Fitting a nanobody to a helical site on a pentatricopeptide repeat protein

This site sets hydrophobic side chains among charged and polar ones, on helices bordered by loops. A binder must cover the oily surface without crowding it, while compensating any polar group it strips of water. The target is a pentatricopeptide repeat-containing protein from Rotaria magnacalcarata, possibly a single domain of it, and the binder is a 124-residue nanobody. All structures here are computed, and every effect on binding is inferred from those models rather than measured.

Target: MPTKVLDLYDKMEIEPNAATLSILFSASAQIRNDRAKTIGKRLLGKMINYDQKNIAVFNSAIHMLMRFLDVKGAEDVFDLIKEKDIYSYGAMIKGYNDNGKYEKALNLYENMNVKPDAIIYELIFNSCAQLSNNRAKIIEQLRYFPREFQ

Starting nanobody: QVQLVESGGSLVQPGGSLRLSCAASGRTSGLKVMGWFRQAPGKEREFVAAIILRLDVTNYADSAKGRFTLSRDNTKNTVYLQMNSLKPDDTAVYYCAAAERVGGYRDVNGDFYWGQGTQVTVSS

Predicted structure:
Amino acid sequence: MPTKVLDLYDKMEIEPNAATLSILFSASAQIRNDRAKTIGKRLLGKMINYDQKNIAVFNSAIHMLMRFLDVKGAEDVFDLIKEKDIYSYGAMIKGYNDNGKYEKALNLYENMNVKPDAIIYELIFNSCAQLSNNRAKIIEQLRYFPREFQ
Amino acid sequence: QVQLVESGGSLVQPGGSLRLSCAASGRTSGLKVMGWFRQAPGKEREFVAAIILRLDVTNYADSAKGRFTLSRDNTKNTVYLQMNSLKPDDTAVYYCAAAERVGGYRDVNGDFYWGQGTQVTVSS
């Protein structure tokens, strides 16, 4: 029960570990009401306890912020990550798509510094499918690059 | 380099309030976190509060929760610590600290830029 997870956190006397914090971000994202947004955004302050070793915490925060329609906040968290991983890019690209920011999804894909996997290509195909015919050339180019996944 | 200048430390009575400020100057574009530590006589420097600048979100030590509020002025690279309901135990030199990383900020031995400190004294 996502609401019970948030209520339990309010009563905790100890700091959440990385796994617990990620669960709290996920619960906040599922509820999405004004209280969950307030709690979830306050929880972002707990990220000062974590660094590159705990990148999943930052990726979970990106997911939550995108579910809150807070694209700018998600971009700010993404920029805090020194070395992005495939899951960081996946969370951002999926979040851009879910928020209708398809051009931003493509721009991020074009500037990735890690090798895309099949999930990234699927997300980018979805981004291109939502765009006008002006972007149809990009869709054709993507079909040729991921041959090893077909 | 980054320079941090604190101000606002003073003598106050128990229950009183103070507002500390810390202005950052120099090469500030890489700063990710700013905040406050304090050091009481005979004690180790301890974390008080921090703000993740881009996200405008805060984290507080247990001793500060509910009494202290950290805020910022985006246009001046300045953070403020509003301290209410001050107690004699809050007497300390308060240090502004800034970091170019998010993680490890609560560790006093981290790689920080430090201010010179401002004295807060709470006594009857």
């Amino acid at each position: 029960m996502p609401t019970k997870v948030l209520d339990l956190y309010d009563k905790m006397e100890i700091e959440p570990n990385a796994a617990t914090l990620s669960i709290l971000f996920s619960a906040s994202a599922q509820i999405r009401n004004d209280r969950a947004k307030t709690i979830g955004k306050r929880l972002l302050g707990k990220m000062i306890n974590y660094d590159q070793k705990n990148i999943a915490v930052f990726n979970s925060a990106i997911h939550m912020l995108m579910r809150f329609l807070d694209v700018k906040g998600a971009e700010d968290v993404f920029d805090l990550i020194k070395e992005k991983d495939i899951y960081s890019y996946g969370a951002m690209i999926k979040g851009y798509n879910d928020n209708g920011k398809y051009e931003k999804a493509l721009n991020l894909y074009e500037n990735m510094n890690v090798k895309p996997d099949a999930i990234i290509y699927e997300l980018i195909f979805n981004s291109c499918a939502q765009l006008s015919n002006n972007r149809a050339k990009i869709i054709e180019q993507l079909r040729y690059f991921p041959r090893e996944f077909q | 380099q980054v320079q941090l200048v604190e101000s606002g430390g003073s003598l106050v009575q128990p229950g009183g309030s103070l507002r500390l400020s810390c202005a950052a100057s120099g090469r500030t574009s890489g700063l990710k976190v700013m905040g406050w530590f304090r050091q009481a006589p005979g004690k180790e420097r301890e974390f008080v509060a921090a703000i993740i600048l881009r996200l405008d979100v805060t984290n507080y030590a247990d001793s500060a929760k509910g009494r202290f509020t950290l805020s910022r002025d985006n246009t001046k690279n300045t953070v403020y610590l509003q301290m209410n309901s001050l107690k004699p135990d809050d007497t300390a030199v308060y240090y502004c600290a800034a970091a170019e990383r998010v993680g490890g900020y609560r560790d006093v031995n981290g790689d920080f830029y430090w201010g010179q400190g401002t004295q807060v004294t709470v006594s009857s």

Numbering is sequential along each chain, with no antibody scheme applied. At the start, the binder's CDR2 lies across the target's L44, G45, M47, I48, D76, V77 and L80. CDR3 meets I48, Y50 and L80, and CDR1 also reaches L80. Each design edits the best one so far, called the incumbent, and is compared with it.

Design 1. Grafting L55V onto the starting nanobody is predicted to loosen its grip on the target. In CDR2, leucine rests against the target's D76, V77 and L80. Valine keeps only D76, and the binder's neighbouring R54 loses its packing against that aspartate. The shorter side chain probably cannot reach the hydrophobic residues. The incumbent stays.

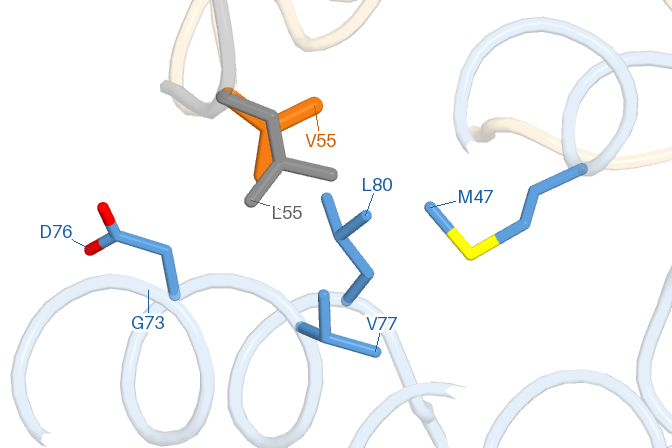
L55V beside target M47, G73, D76, V77 and L80, with the old side chain gray, the new one orange and target residues blue. The close-ups each come from a single predicted structure, whose polar contacts are dashed; only those that persist from model to model count as bonds in the text.

Design 2. Provided R54F/V102L is present, the binder's hold is expected to loosen. In CDR2, phenylalanine only grazes the target's D76 and cannot replace arginine's salt bridges to D76 and D79. In CDR3, L102 keeps the target's L80 but trades I48 for F58, and the binder's I52 slips off L80. Either edit could be responsible, and neither is kept.

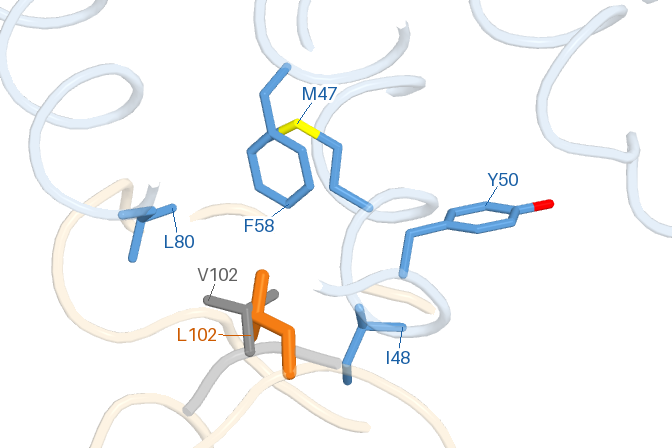
V102L among target M47, I48, Y50, F58 and L80.

Design 3. Once V57F/R106S is made, the modelled interaction is severely undermined. In the incumbent, CDR2's V57 sits against the target's L44 and G45, while CDR3's R106 just brushes N49. The variant cannot be placed reliably, so its contacts are unknown. Glycine lets a partner approach a helix closely, and a ring may not fit where valine does, but R106S could also contribute. Both edits are dropped.

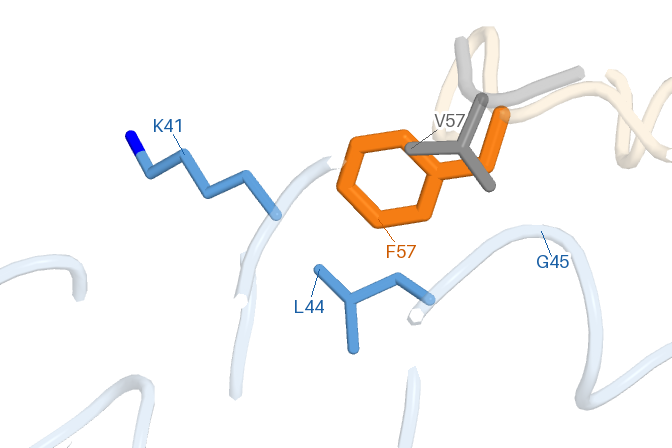
V57F with target K41, L44 and G45.

Design 4. The R54K variant is set against the incumbent, and its predicted binding is superior. Lysine still lies against the target's D76 but gives up the salt bridges to D76 and D79. Elsewhere, the binder's L55 gains contact with target G73, and framework K65 pairs with target E15, although binder R101 approaches the like charge of target K82. The benefit may come from these small rearrangements, since the contacts at position 54 do not explain it. R54K is carried forward.

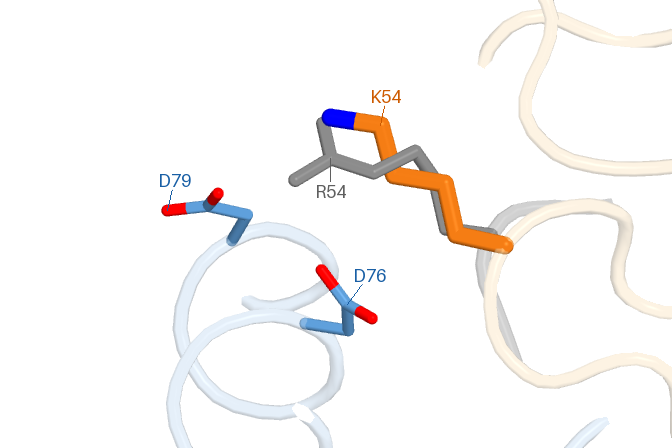
R54K next to target D76 and D79.

Design 5. With G103I/R106E applied in CDR3, predicted binding is greatly reduced. The backbone hydrogen bond from G103 to the target's Y50 disappears, leaving isoleucine in faint contact with I48 and Y50. E106 finds no lasting partner. The binder's V33, N59 and Y105 all leave target I48, although its A50 and I52 move onto that residue and I52 also reaches M47. A branched side chain may disturb a loop shape that glycine permits, but the charge reversal at 106 is not tested separately. The incumbent stands.

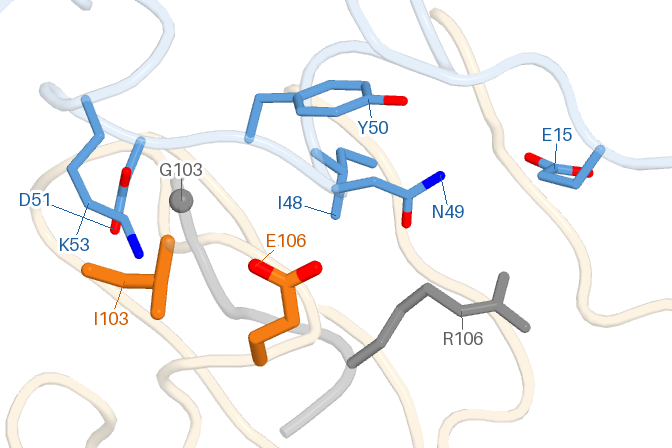
G103I and R106E near target E15, I48, N49, Y50, D51 and K53.

Design 6. Comparing K54S with the incumbent gives roughly equivalent predicted binding. Serine, like lysine, rests against the target's D76, despite being short and uncharged. This suggests that position 54 needs neither length nor a positive charge, even with acidic residues nearby. With no gain, lysine remains.

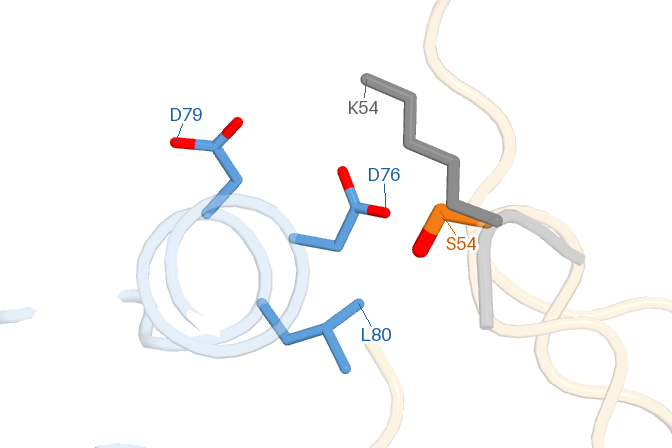
K54S beside target D76, D79 and L80.

Design 7. Grafting V57Y/Y105F onto the incumbent is predicted to loosen its grip drastically. Beforehand, V57 meets the target's L44 and G45, and CDR3's Y105 lies on I48. Afterwards, the model offers no trustworthy arrangement. As in design 3, an aromatic at 57 accompanies a large loss, which suggests crowding against the helix. Again a second edit, here the removal of a hydroxyl, prevents a firm assignment. Neither is retained.

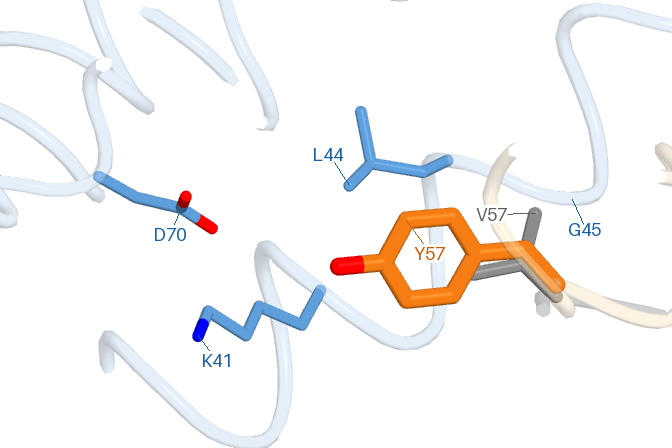
V57Y with target K41, L44, G45 and D70.

Design 8. Provided K32Y is present, the binder's hold is expected to loosen sharply. This CDR1 lysine leans on the target's L80, a reminder that lysine has a hydrocarbon stem as well as a charge. The tyrosine variant has no dependable modelled position. A rigid ring may suit this spot less well than a flexible chain, or the charge may matter beside an acidic stretch of the target. K32 stays.

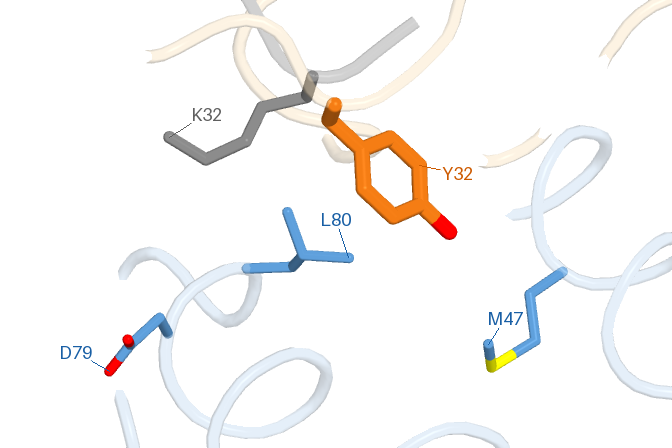
K32Y near target M47, D79 and L80.

Design 9. Once T58P/G104F is made, the modelled interaction is strengthened. In CDR2, proline skims the target's G45 just as threonine does. In CDR3, G104 lightly touches I48, N49 and Y50, whereas phenylalanine brushes only I48. The clearest gain is indirect, as the binder's I52 now settles against target I48. Both edits restrict backbone freedom and may steady the loops, but neither can be credited alone. Both enter the incumbent.

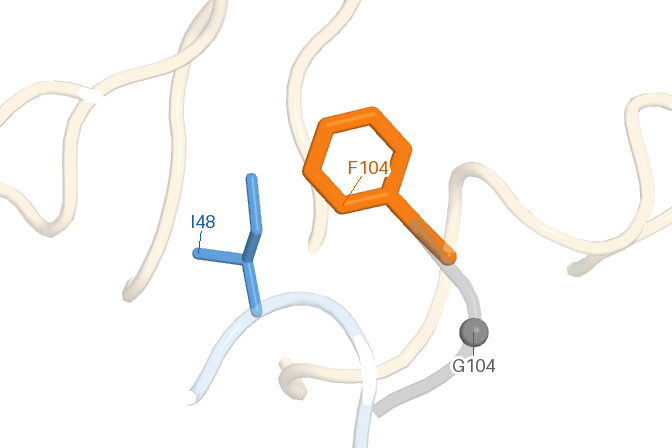
G104F next to target I48.

Design 10. The I52L variant is set against the incumbent, and its computed binding is superior. Both isomers contact the target's I48 and L80 from CDR2, so a change of partners cannot explain the gain. Leucine branches one carbon farther from the backbone, which may let it fit more comfortably between those hydrophobic side chains. I52L is carried forward.

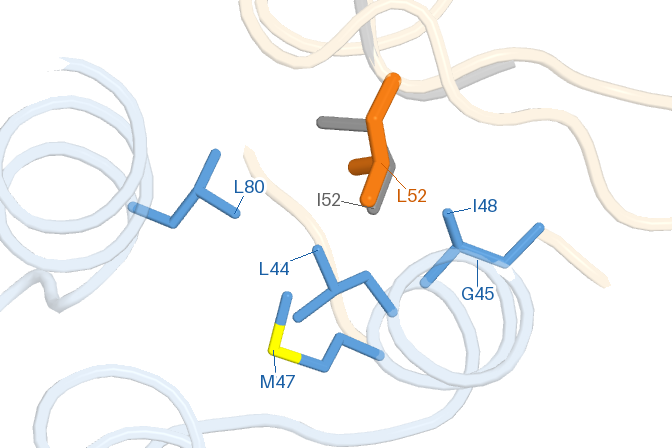
I52L among target L44, G45, M47, I48 and L80.

Design 11. With L55W applied, predicted binding is greatly reduced. In the incumbent, leucine nestles against the target's G73, D76 and V77. With tryptophan, the complex is too uncertain for its contacts to be read. The indole is probably too large for this space, however hydrophobic it is. Leucine is retained.

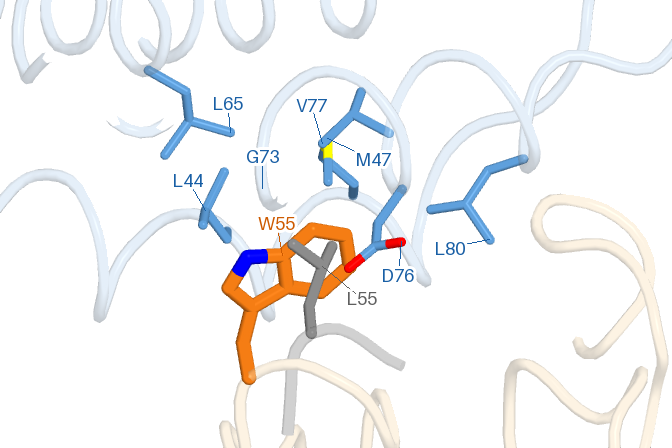
L55W with target L44, M47, L65, G73, D76, V77 and L80.

Design 12. Comparing K54R with the incumbent gives about the same predicted binding. Arginine keeps the contact with target D76 and restores a salt bridge to D79, to no evident benefit. An exposed ion pair may barely repay the cost of shedding water. Lysine's advantage in design 4 does not recur here, so it may depend on the surrounding sequence. K54 stays.

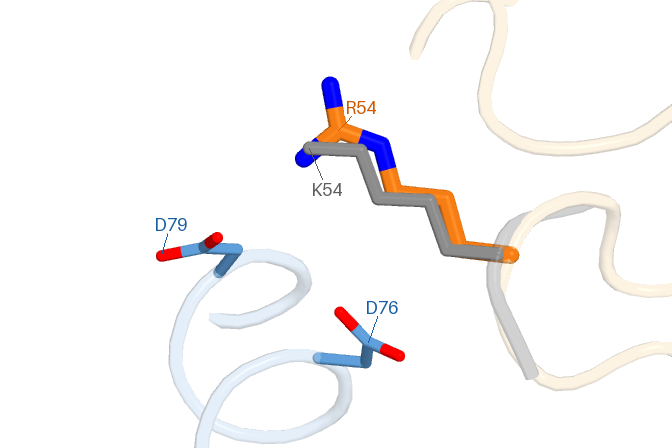
K54R beside target D76 and D79.

Design 13. Grafting L55I/N59S onto the incumbent is predicted to loosen its grip greatly. Isoleucine keeps the target's D76 and V77 but exchanges G73 for L44. Also in CDR2, N59's firm contact with target G45 gives way to serine's slight contact with G45 and I48. The binder's Y105 gains target N49. Branching close to the backbone may suit position 55 poorly, as valine also suggests, but the loss at 59 could matter as much. Both edits are discarded.

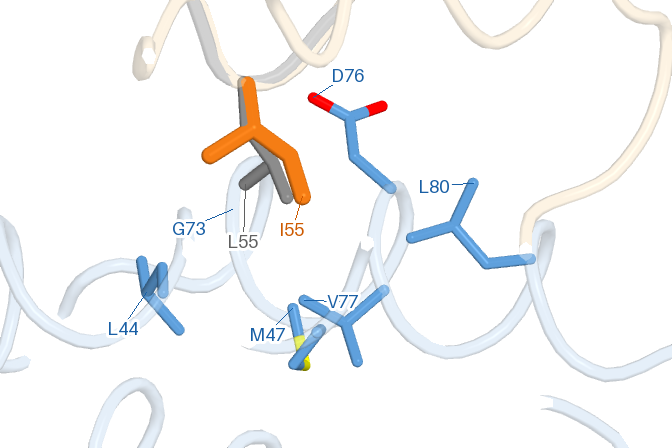
L55I among target L44, M47, G73, D76, V77 and L80.

Design 14. Provided L55S is present, the binder's hold is expected to loosen. Serine loses the target's G73 and V77 and scarcely reaches D76. A small polar side chain presumably leaves bare the surface that leucine covers. Compare design 6, where serine is tolerated only one position away. The incumbent is unchanged.

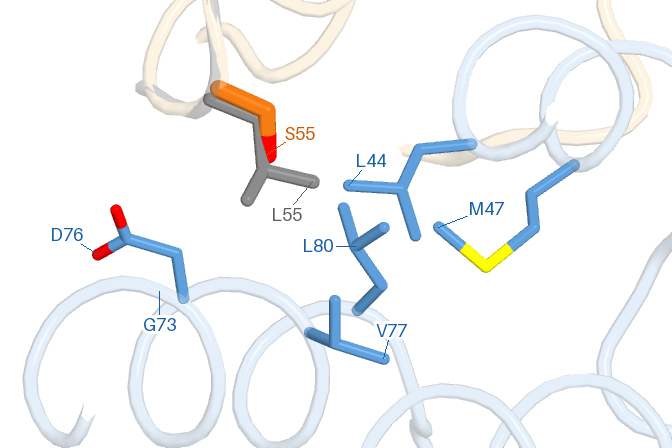
L55S with target L44, M47, G73, D76, V77 and L80.

Design 15. Once L55Y is made, the modelled interaction is undermined. The binder shifts, and tyrosine leaves the target's G73, D76 and V77 for K41, L44 and D70, hydrogen bonding to D70. The binder's K32 moves from target L80 to a salt bridge with D76, and its F47 meets target N49. Meanwhile, binder K54 and V57 lose target D76 and L44, respectively. The ring apparently finds room by displacing the interface, and the new polar bonds do not seem to compensate. L55 remains.

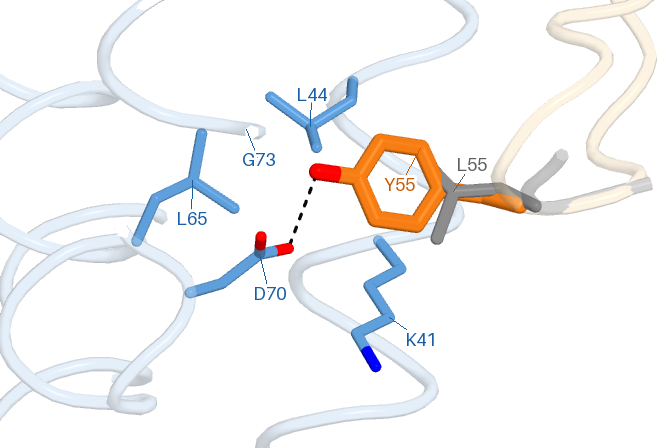
L55Y with target K41, L44, L65, D70 and G73, the old binder laid onto the new pose.

Design 16. The K32Y/Y105F variant is set against the incumbent, and its predicted binding is far inferior. Y32 still meets the target's L80 and F105 still meets I48, while the binder's V102 loses I48. These modest changes hardly explain so large a drop. K32Y is the likelier cause, since it is damaging alone in design 8, but Y105F is never tested alone. Neither is adopted.

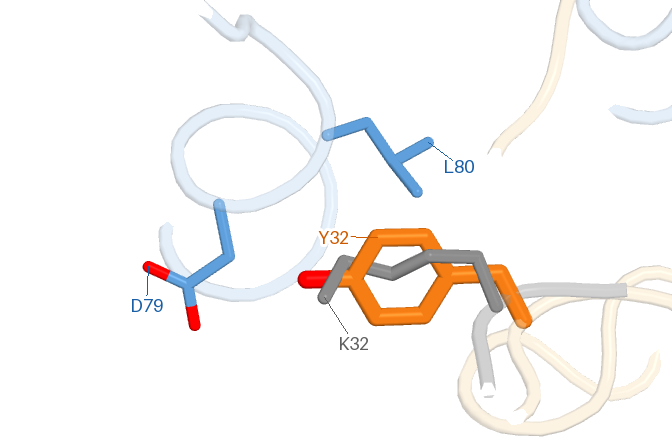
K32Y near target D79 and L80.

The best design overall is design 10, which carries I52L/R54K/T58P/G104F. Its modelled interface is confident, and it is predicted to bind far better than the starting nanobody.

Final nanobody: QVQLVESGGSLVQPGGSLRLSCAASGRTSGLKVMGWFRQAPGKEREFVAAILLKLDVPNYADSAKGRFTLSRDNTKNTVYLQMNSLKPDDTAVYYCAAAERVGFYRDVNGDFYWGQGTQVTVSS

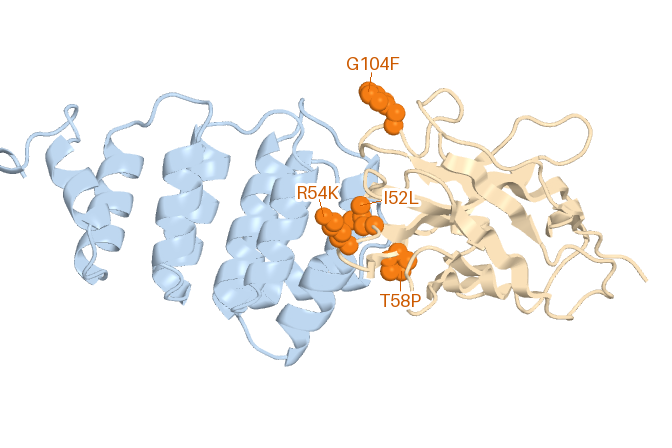
The whole final complex, with the target pale blue, the binder pale orange and side chains that differ from the start as orange spheres.

What the predictions favor is a close hydrophobic fit around the target's I48 and L80. In the final model, the binder's L52 and V102 contact both, V33 and Y105 cover I48, and K32 leans on L80. Leucine is preferred to isoleucine at 52. It is also favored at 55, against target G73, D76 and V77, where smaller and aromatic replacements all fare worse. The binder's V57 and N59 lie close against target G45 and are best left alone, although their replacements appear only in paired edits.

In CDR3, the models support keeping G103, whose backbone hydrogen bonds to target I48 and Y50, and R106, which hydrogen bonds to N49, again on paired evidence. F104, resting on target D51 in the final model, is favored together with CDR2's P58. Position 54 is permissive, accepting lysine, serine or arginine, and salt bridges to the target's D76 and D79 appear dispensable. The predictions argue against aromatics at binder positions 32 and 55, probably also at 57, and against sacrificing hydrophobic fit for an extra polar bond.